# Changing a nanobody's loops against a bacterial glycosyltransferase domain

The target is a glycosyltransferase subfamily 4-like N-terminal domain-containing protein from Alkalilimnicola ehrlichii: MSKRVLHLRGSSAFLGAEHVVLELARQSHRYGFEAVIGIPLESDQPEPELVRFAEQEDIRVQRLPCKGRFDAGLARRLQRCVRQNAIDLIHSHGYKEDFYALLARSGVPLVATNHLWKRSTWALRSYAKIDGYVLRHFDHTVAVSQPIYQEMLAAGIAPEKLSKIPNGIDPNRFEPARGNQTR

The starting binder is a 125-residue nanobody: QVQLVESGGGSVQAGGSLRLSCAASGSTLRIKGMGWFRQAPGKEREGVAALNVLIRSTYYADSVKGRFTVSLDNAKNTVYLQMNSLKPEDTALYYCAADSNFLAPPLDQGSYDYWGQGTQVTVSA

Predicted complex (target, then binder):
Amino acid sequence: MSKRVLHLRGSSAFLGAEHVVLELARQSHRYGFEAVIGIPLESDQPEPELVRFAEQEDIRVQRLPCKGRFDAGLARRLQRCVRQNAIDLIHSHGYKEDFYALLARSGVPLVATNHLWKRSTWALRSYAKIDGYVLRHFDHTVAVSQPIYQEMLAAGIAPEKLSKIPNGIDPNRFEPARGNQTR
Amino acid sequence: QVQLVESGGGSVQAGGSLRLSCAASGSTLRIKGMGWFRQAPGKEREGVAALNVLIRSTYYADSVKGRFTVSLDNAKNTVYLQMNSLKPEDTALYYCAADSNFLAPPLDQGSYDYWGQGTQVTVSA
Repeated sequence: MSKRVLHLRGSSAFLGAEHVVLELARQSHRYGFEAVIGIPLESDQPEPELVRFAEQEDIRVQRLPCKGRFDAGLARRLQRCVRQNAIDLIHSHGYKEDFYALLARSGVPLVATNHLWKRSTWALRSYAKIDGYVLRHFDHTVAVSQPIYQEMLAAGIAPEKLSKIPNGIDPNRFEPARGNQTR
Repeated sequence: QVQLVESGGGSVQAGGSLRLSCAASGSTLRIKGMGWFRQAPGKEREGVAALNVLIRSTYYADSVKGRFTVSLDNAKNTVYLQMNSLKPEDTALYYCAADSNFLAPPLDQGSYDYWGQGTQVTVSA
């Protein structure tokens, strides 16, 4: 009866995006979902703080082995994770996660939240451009702020598939200044 | 804009059934969720049942679970509330609501952007 959502987020930090992921999982019953947090992990790296915080709150975590910066096998492991955990929707939180969610061809709806398209290097600008094309194939997309919403419109994402994050989840309510967190 | 029109309200004896309808029109492609709310005299408006359009999941207040069923007819852009085993405490003005956000809590009235005018349901002892 309860639908199950996989929140996919790989990160070494606990910042605005990780706060949003944890808050969504913490309040998932209010949003009509049971949450599972999927974490791509390299074998030689410490687990992200997100794992510790999620497990402290008894939120289910699925660790997804990942070999290095890019691992095509991660898509297959993600597809298996979706089947084994009876996941009804993938909600990705990052350009790498967006790409792997699409590549996995899991057969469930895809939703993405764009926390920020970083553009400080040519590589990051390229990743942001590629993510713009990837997100056009998603069933729905969410912007965490009005500036990001406008960026996603400019990248060609259809307005009927794009919304802003609700105020009750907005990570910027926990930070001193909105949009000034570019460092 | 989305416009919502409820119908199907009325009077019924306890134990009876009613089916409410809510027809949506306008920019309906933006709708990500639909819900039913009710307000009894002297009480705050409360969430009753809701449906997520993307994954077709349904949500119910504990007080109506097993008695009420929400469903959607995509072809008609119409959501229904089938109310069975009605009790006098179900007496209220019933509202339809629609949400254009994916991440909004389904039984929280603050999640909904568009509202109908309401239809009265009265259940006699």

The site spans target strands bearing Leu89, His91, Val111, His140 and Val142, helical residues Leu24, Arg30 and Tyr31, and nearby loops. The binder approaches with all three of its binding loops, CDR1 to CDR3. Numbering runs sequentially along each chain, without an antibody scheme.

Every structure and outcome here comes from computational prediction, and nothing was measured in a lab. Each trial alters the running best, initially the starting binder, and is compared with it.

## Trial 1: I55T and L103F

Problem: What happens with threonine at 55 in CDR2 and phenylalanine at 103 in CDR3?

Solution: The pair ranks far lower. Ile55 lies against target Lys3, Phe33, Leu89 and Pro109, and Leu103 against Leu24, His91, Val142 and Pro166. The variant cannot be placed reliably, and either change could be responsible.

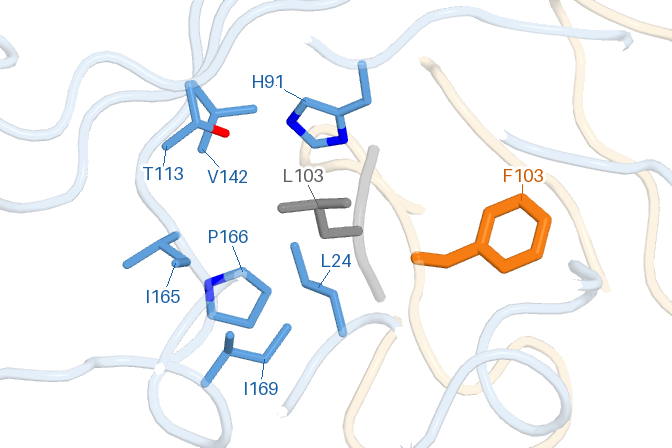
L103F overlaid on the earlier pose near target Leu24, His91 and Val142, with the old side chain gray, the new orange and target residues blue. These views use one predicted model apiece and draw its polar contacts as dashes; some don't hold up in repeat predictions, and the text doesn't count them.

## Trial 2: L103N

Problem: How does asparagine compare with the binder's Leu103?

Solution: Predicted binding is much weaker, with no dependable pose. Asparagine is near leucine's size but polar, so it probably suits the largely oily patch around target Leu24, Val142 and Pro166 poorly.

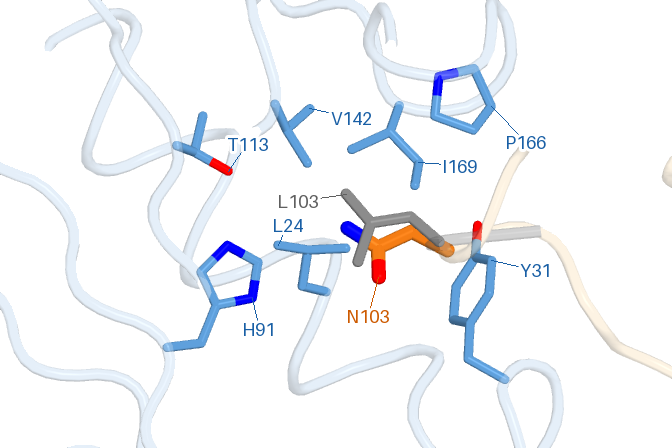
L103N overlaid on the earlier pose near target Leu24, Val142 and Pro166.

## Trial 3: L29Y and A104L

Problem: What do larger side chains do at 29 in CDR1 and 104 in CDR3?

Solution: The variant ranks lower. Leu29 only grazes target Glu160, and Ala104 brushes Tyr31 and Pro166. The new pose is uncertain, and such light contacts don't explain the drop.

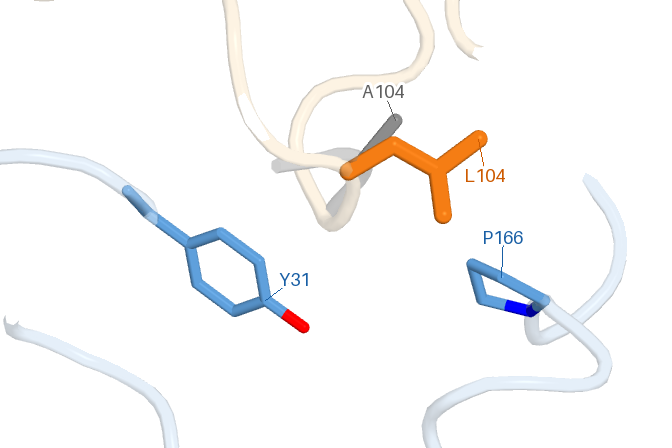
A104L beside target Tyr31 and Pro166.

## Trial 4: I55P and S100F

Problem: How does the binder fare with proline at 55 and phenylalanine at 100 in CDR3?

Solution: The pair is predicted to be very damaging, and no clear pose emerges. Proline may distort CDR2 and sacrifice Ile55's hydrophobic contacts. Alternatively, a ring may not fit where Ser100 skims target Ser163.

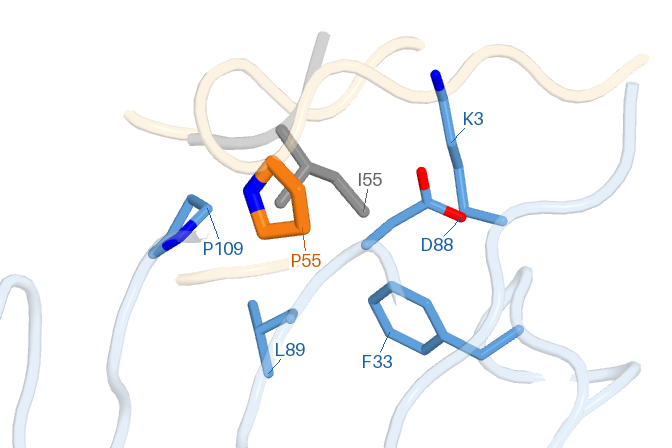
I55P overlaid on the earlier pose near target Phe33, Leu89 and Pro109.

## Trial 5: N52S and L103F

Problem: What if phenylalanine at 103 comes with serine at 52 in CDR2?

Solution: This ranks far lower, without a trustworthy pose. Asn52 hardly reaches target Phe33, though it might help shape its loop. Phe103 has appeared only alongside other changes, so its own effect is unclear.

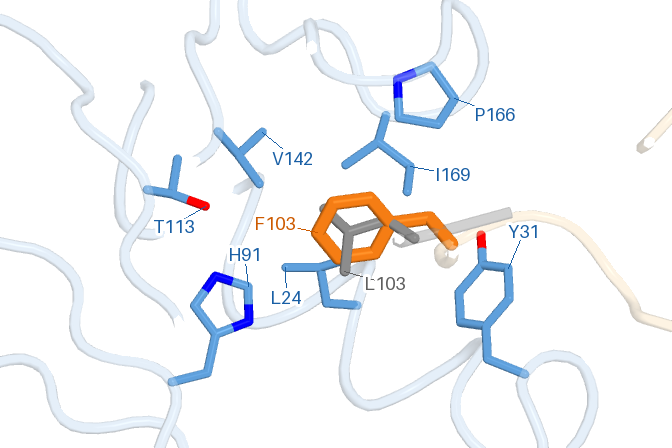
L103F overlaid on the earlier pose near target Leu24, Tyr31 and His91.

## Trial 6: A104V and P106L

Problem: What do valine at 104 and leucine at 106 do to CDR3?

Solution: Predicted binding is stronger, and both changes enter the running best. Val104 lightly touches target Arg30 and Tyr31. Leu106 keeps proline's contact with Tyr31 and adds a backbone-to-backbone hydrogen bond with target Arg30, although binder Tyr59 leaves target Gly32. Leucine has the backbone NH that proline lacks, which may explain the gain, but neither change is tested alone.

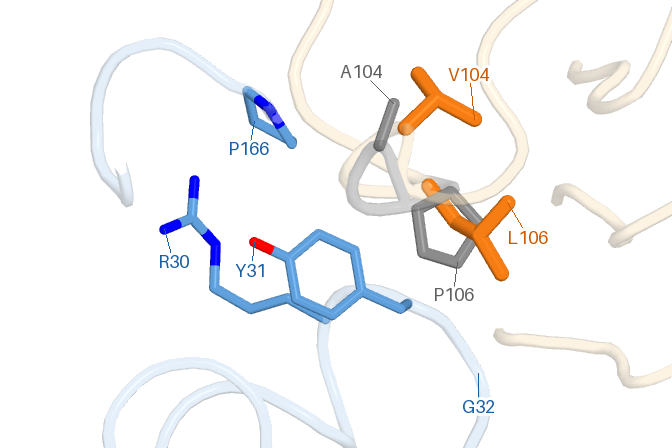
P106L and A104V beside target Arg30 and Tyr31.

## Trial 7: R30V and L54F

Problem: What follows from valine at the binder's position 30 in CDR1 and phenylalanine at 54 in CDR2?

Solution: The design ranks far lower. Val30 retains arginine's contact with target Glu160. Phe54 keeps leucine's neighbors, target Pro109 and Asp139, and adds Leu89, Val111 and His140. These contacts don't explain the loss, and show that touching more of the target guarantees nothing.

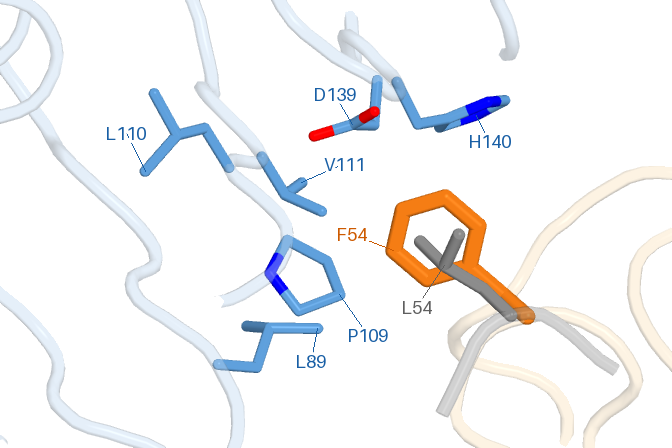
L54F among target Leu89, Pro109, Val111 and His140.

## Trial 8: Y59L

Problem: How does leucine compare with the binder's Tyr59 in CDR2?

Solution: The change is predicted to be advantageous and is carried forward. Tyr59 only brushes target His29, whereas Leu59 rests against target Arg30. The smaller side chain may fit better at this helix, where arginine's carbon stem offers a nonpolar surface.

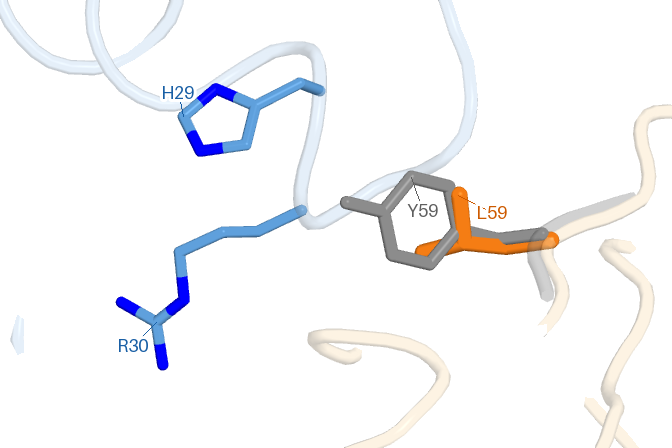
Y59L beside target His29 and Arg30.

## Trial 9: K32R

Problem: What does exchanging one positive residue for another do at 32 in CDR1?

Solution: The change is predicted to be tolerated, but is not kept. Like lysine, Arg32 lies against target His140 and hydrogen-bonds to the backbone of Glu160. It adds a hydrogen bond to His140, and binder Asn101 gains contact with target Pro166, without a clear benefit.

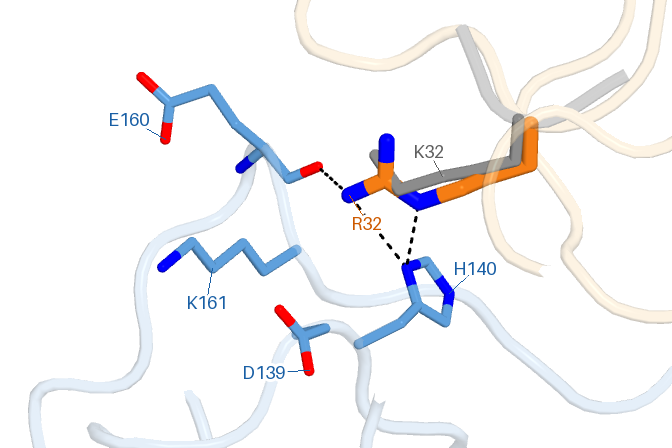
K32R near target His140 and Glu160.

## Trial 10: N101Y and F102V

Problem: What happens in CDR3 with tyrosine at 101 and valine at 102?

Solution: Predicted binding is weaker. Tyr101 touches target Ser163, Lys164 and Pro166, but lacks asparagine's hydrogen bonds to Ser163 and the Lys164 backbone. Val102 keeps target Val111 and His140 but no longer reaches Leu89. Binder Lys32 also loses its bond to target Glu160. Lost hydrogen bonds and a less filled hydrophobic patch could both contribute.

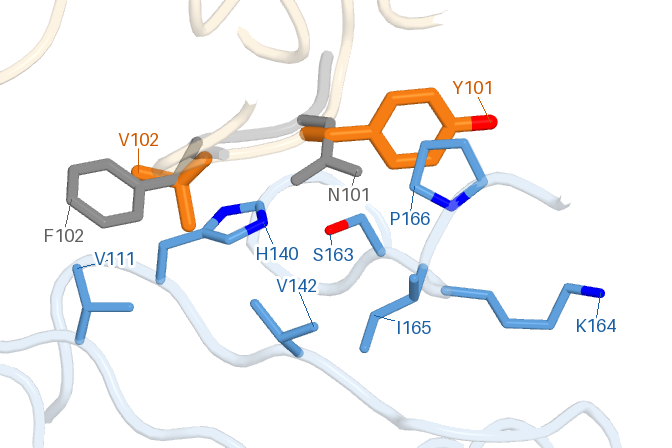
F102V and N101Y near target Val111, His140 and Ser163.

## Trial 11: K32R and L103F

Problem: How do arginine at 32 and phenylalanine at 103 behave together?

Solution: The pair ranks higher and becomes the running best. Arg32 hydrogen-bonds to target His140 and the backbones of Asp139 and Glu160. Phe103 keeps leucine's contacts and also reaches target His7 and Phe33, plausibly filling this ring-lined patch better.

Since K32R alone was neutral, Phe103 appears to supply the gain, possibly with help from Arg32. Its earlier poor showings may reflect different partner changes or the older CDR3.

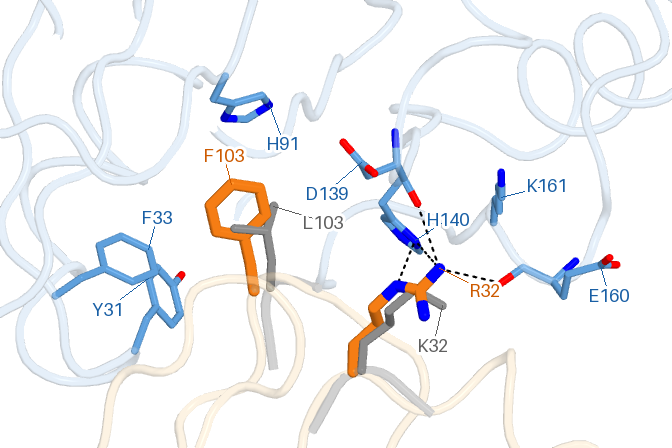
L103F and K32R with target Tyr31, Phe33, His91, Asp139 and His140.

## Trial 12: I55K and R56Q

Problem: What if CDR2 takes lysine at 55 and glutamine at 56?

Solution: The outcome is a much lower rank and no reliable pose. Ile55 sits against target Lys3, Asp88 and Leu89, while Arg56 merely grazes Lys3. Every replacement of Ile55 has accompanied a large drop, suggesting that its branched hydrocarbon matters, though each came with another change.

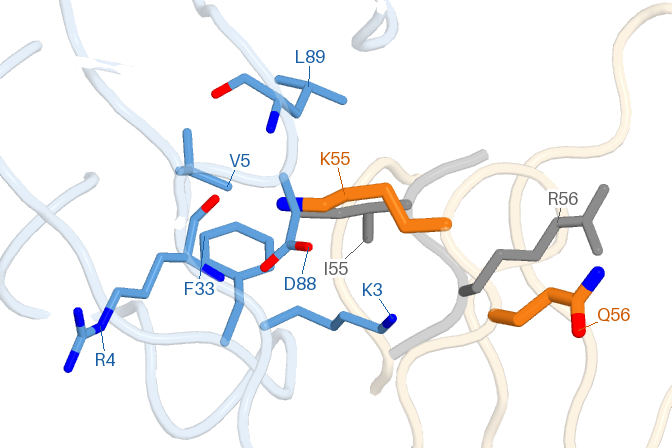
I55K and R56Q overlaid on the earlier pose near target Lys3, Asp88 and Leu89.

## Trial 13: R30S and S100Q

Problem: How does the binder respond to serine at 30 and glutamine at 100?

Solution: The rank holds about level, and neither change is kept. Ser30 still touches target Glu160 but lacks arginine's hydrogen bond to the Pro159 backbone, which therefore seems dispensable. Gln100, like serine, only skims target His140 and Ser163.

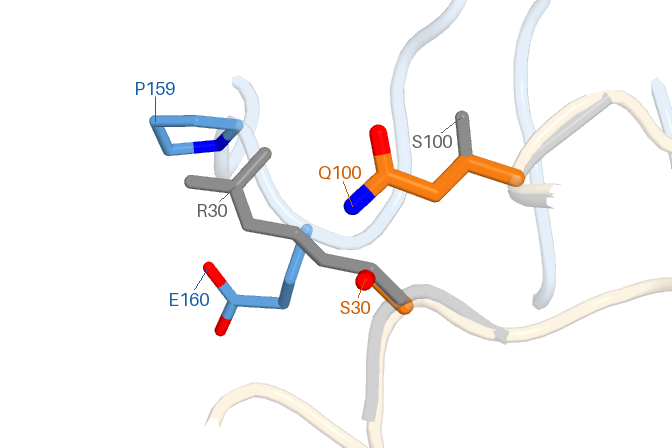
R30S and S100Q, with target Pro159 and Glu160.

## Trial 14: S57R

Problem: What does arginine do in place of Ser57 in CDR2?

Solution: Predicted binding is far weaker. Arg57 keeps serine's contacts with target Lys3 and Gly32 and adds hydrogen bonds to the Met1 and Gly32 backbones. However, binder Leu54, Ile55 and Leu59 lose target Leu89, Asp88 and Arg30, respectively. A long, positive side chain beside Lys3 may push the loop out of place.

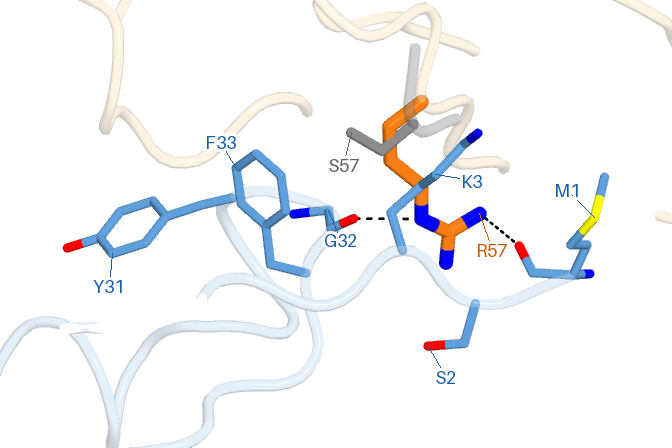
S57R near target Met1, Lys3 and Gly32.

## Trial 15: F102Y

Problem: What does a hydroxyl add to the binder's Phe102?

Solution: It is predicted to be damaging. Tyr102 meets the same target residues, Phe33, Leu89, Val111 and His140, while binder Ile55 loses target Asp88. The likely cost is burying a polar group in mostly hydrophobic surroundings.

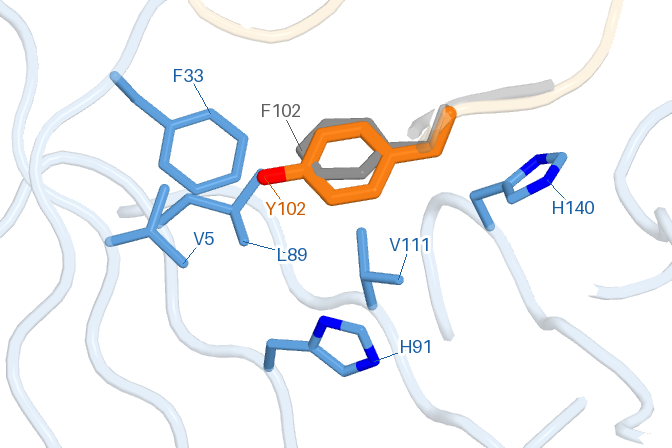
F102Y among target Phe33, Leu89, Val111 and His140.

## Trial 16: S57D and F103L

Problem: What happens with aspartate at 57 and leucine restored at 103?

Solution: The variant ranks far lower and finds no convincing pose. Leucine presumably gives up the ring's reach to target His7 and Phe33. Earlier designs docked with Leu103, however, so Asp57 is also suspect, despite a charge that might complement target Lys3.

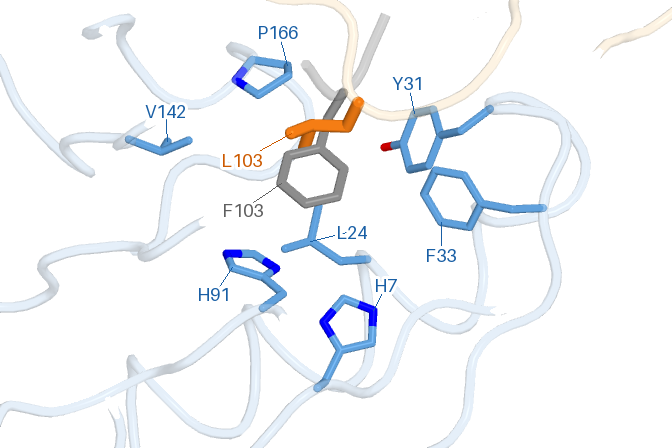
F103L overlaid on the earlier pose near target His7, Phe33 and His91.

## Trial 17: D99N

Problem: Does removing the charge of Asp99 in CDR3 matter?

Solution: Predicted binding is essentially unchanged, and the running best stays. Neither side chain makes lasting contact with the target, and the shifts in CDR1 and CDR2 contacts have no clear net effect.

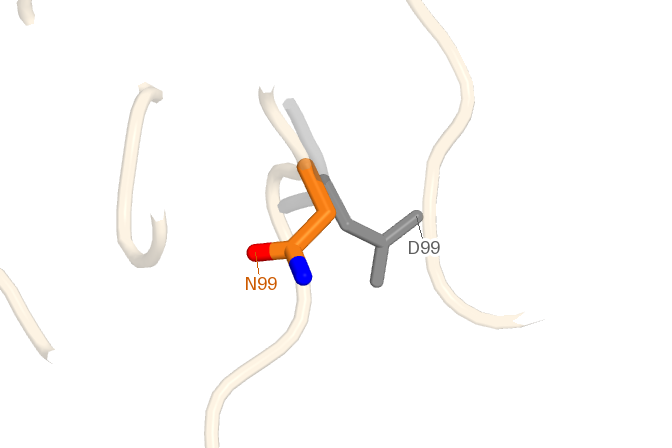
D99N, with no target residue close enough to be drawn.

## Trial 18: R30S and N52L

Problem: What if serine at the binder's position 30 comes with leucine at 52?

Solution: The pair is predicted to be tolerated, but is not adopted. Ser30 again gives up the bond to target Pro159. Leu52 brushes target Tyr31, Gly32 and Phe33, where asparagine had no stable contact, apparently too lightly to help.

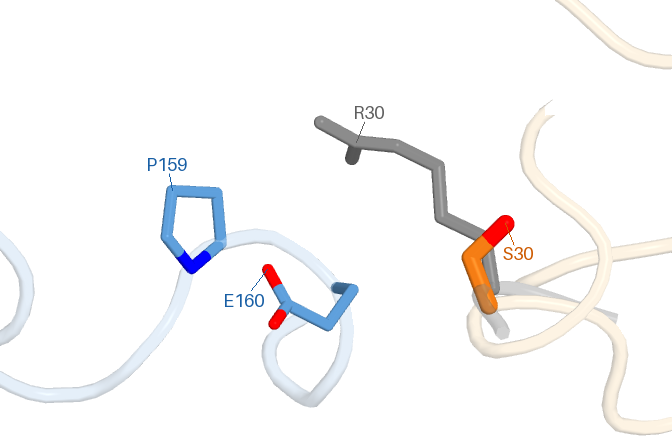
R30S beside target Pro159 and Glu160.

## The final design

The best design comes from trial 11 and carries K32R, Y59L, L103F, A104V and P106L. It ranks far higher than the start, with a confidently predicted interface.

Its sequence is: QVQLVESGGGSVQAGGSLRLSCAASGSTLRIRGMGWFRQAPGKEREGVAALNVLIRSTLYADSVKGRFTVSLDNAKNTVYLQMNSLKPEDTALYYCAADSNFFVPLLDQGSYDYWGQGTQVTVSA

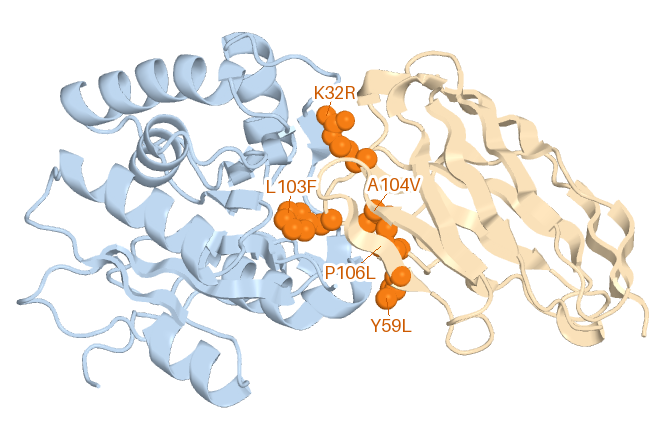
The final complex, with the target pale blue, the binder pale orange and changed side chains as orange spheres.

## What this target wants

The predictions favor a hydrophobic center in CDR3: Phe102 against target Phe33, Leu89 and Val111, and Phe103 among His7, Leu24, Tyr31, Phe33 and His91. In CDR2, they favor keeping aliphatic Leu54 and Ile55 near target Leu89, with a small serine at 57.

At the target's helix, the preferred design has Leu59 against Arg30 and the Val104 and Leu106 pair, with a backbone hydrogen bond from 106. Binder Asp108 forms a salt bridge with that same arginine, though it was never varied. Elsewhere, Arg32 bonds to target His140 and nearby backbone, and Asn101 to target Ser163. Binder positions 30 and 99 look more forgiving.

The predictions argue against polar groups at 102 or 103 and arginine at 57. Less firmly, because the changes came in pairs, they disfavor replacing Ile55, aspartate at 57, and aromatic rings at 54 or 101.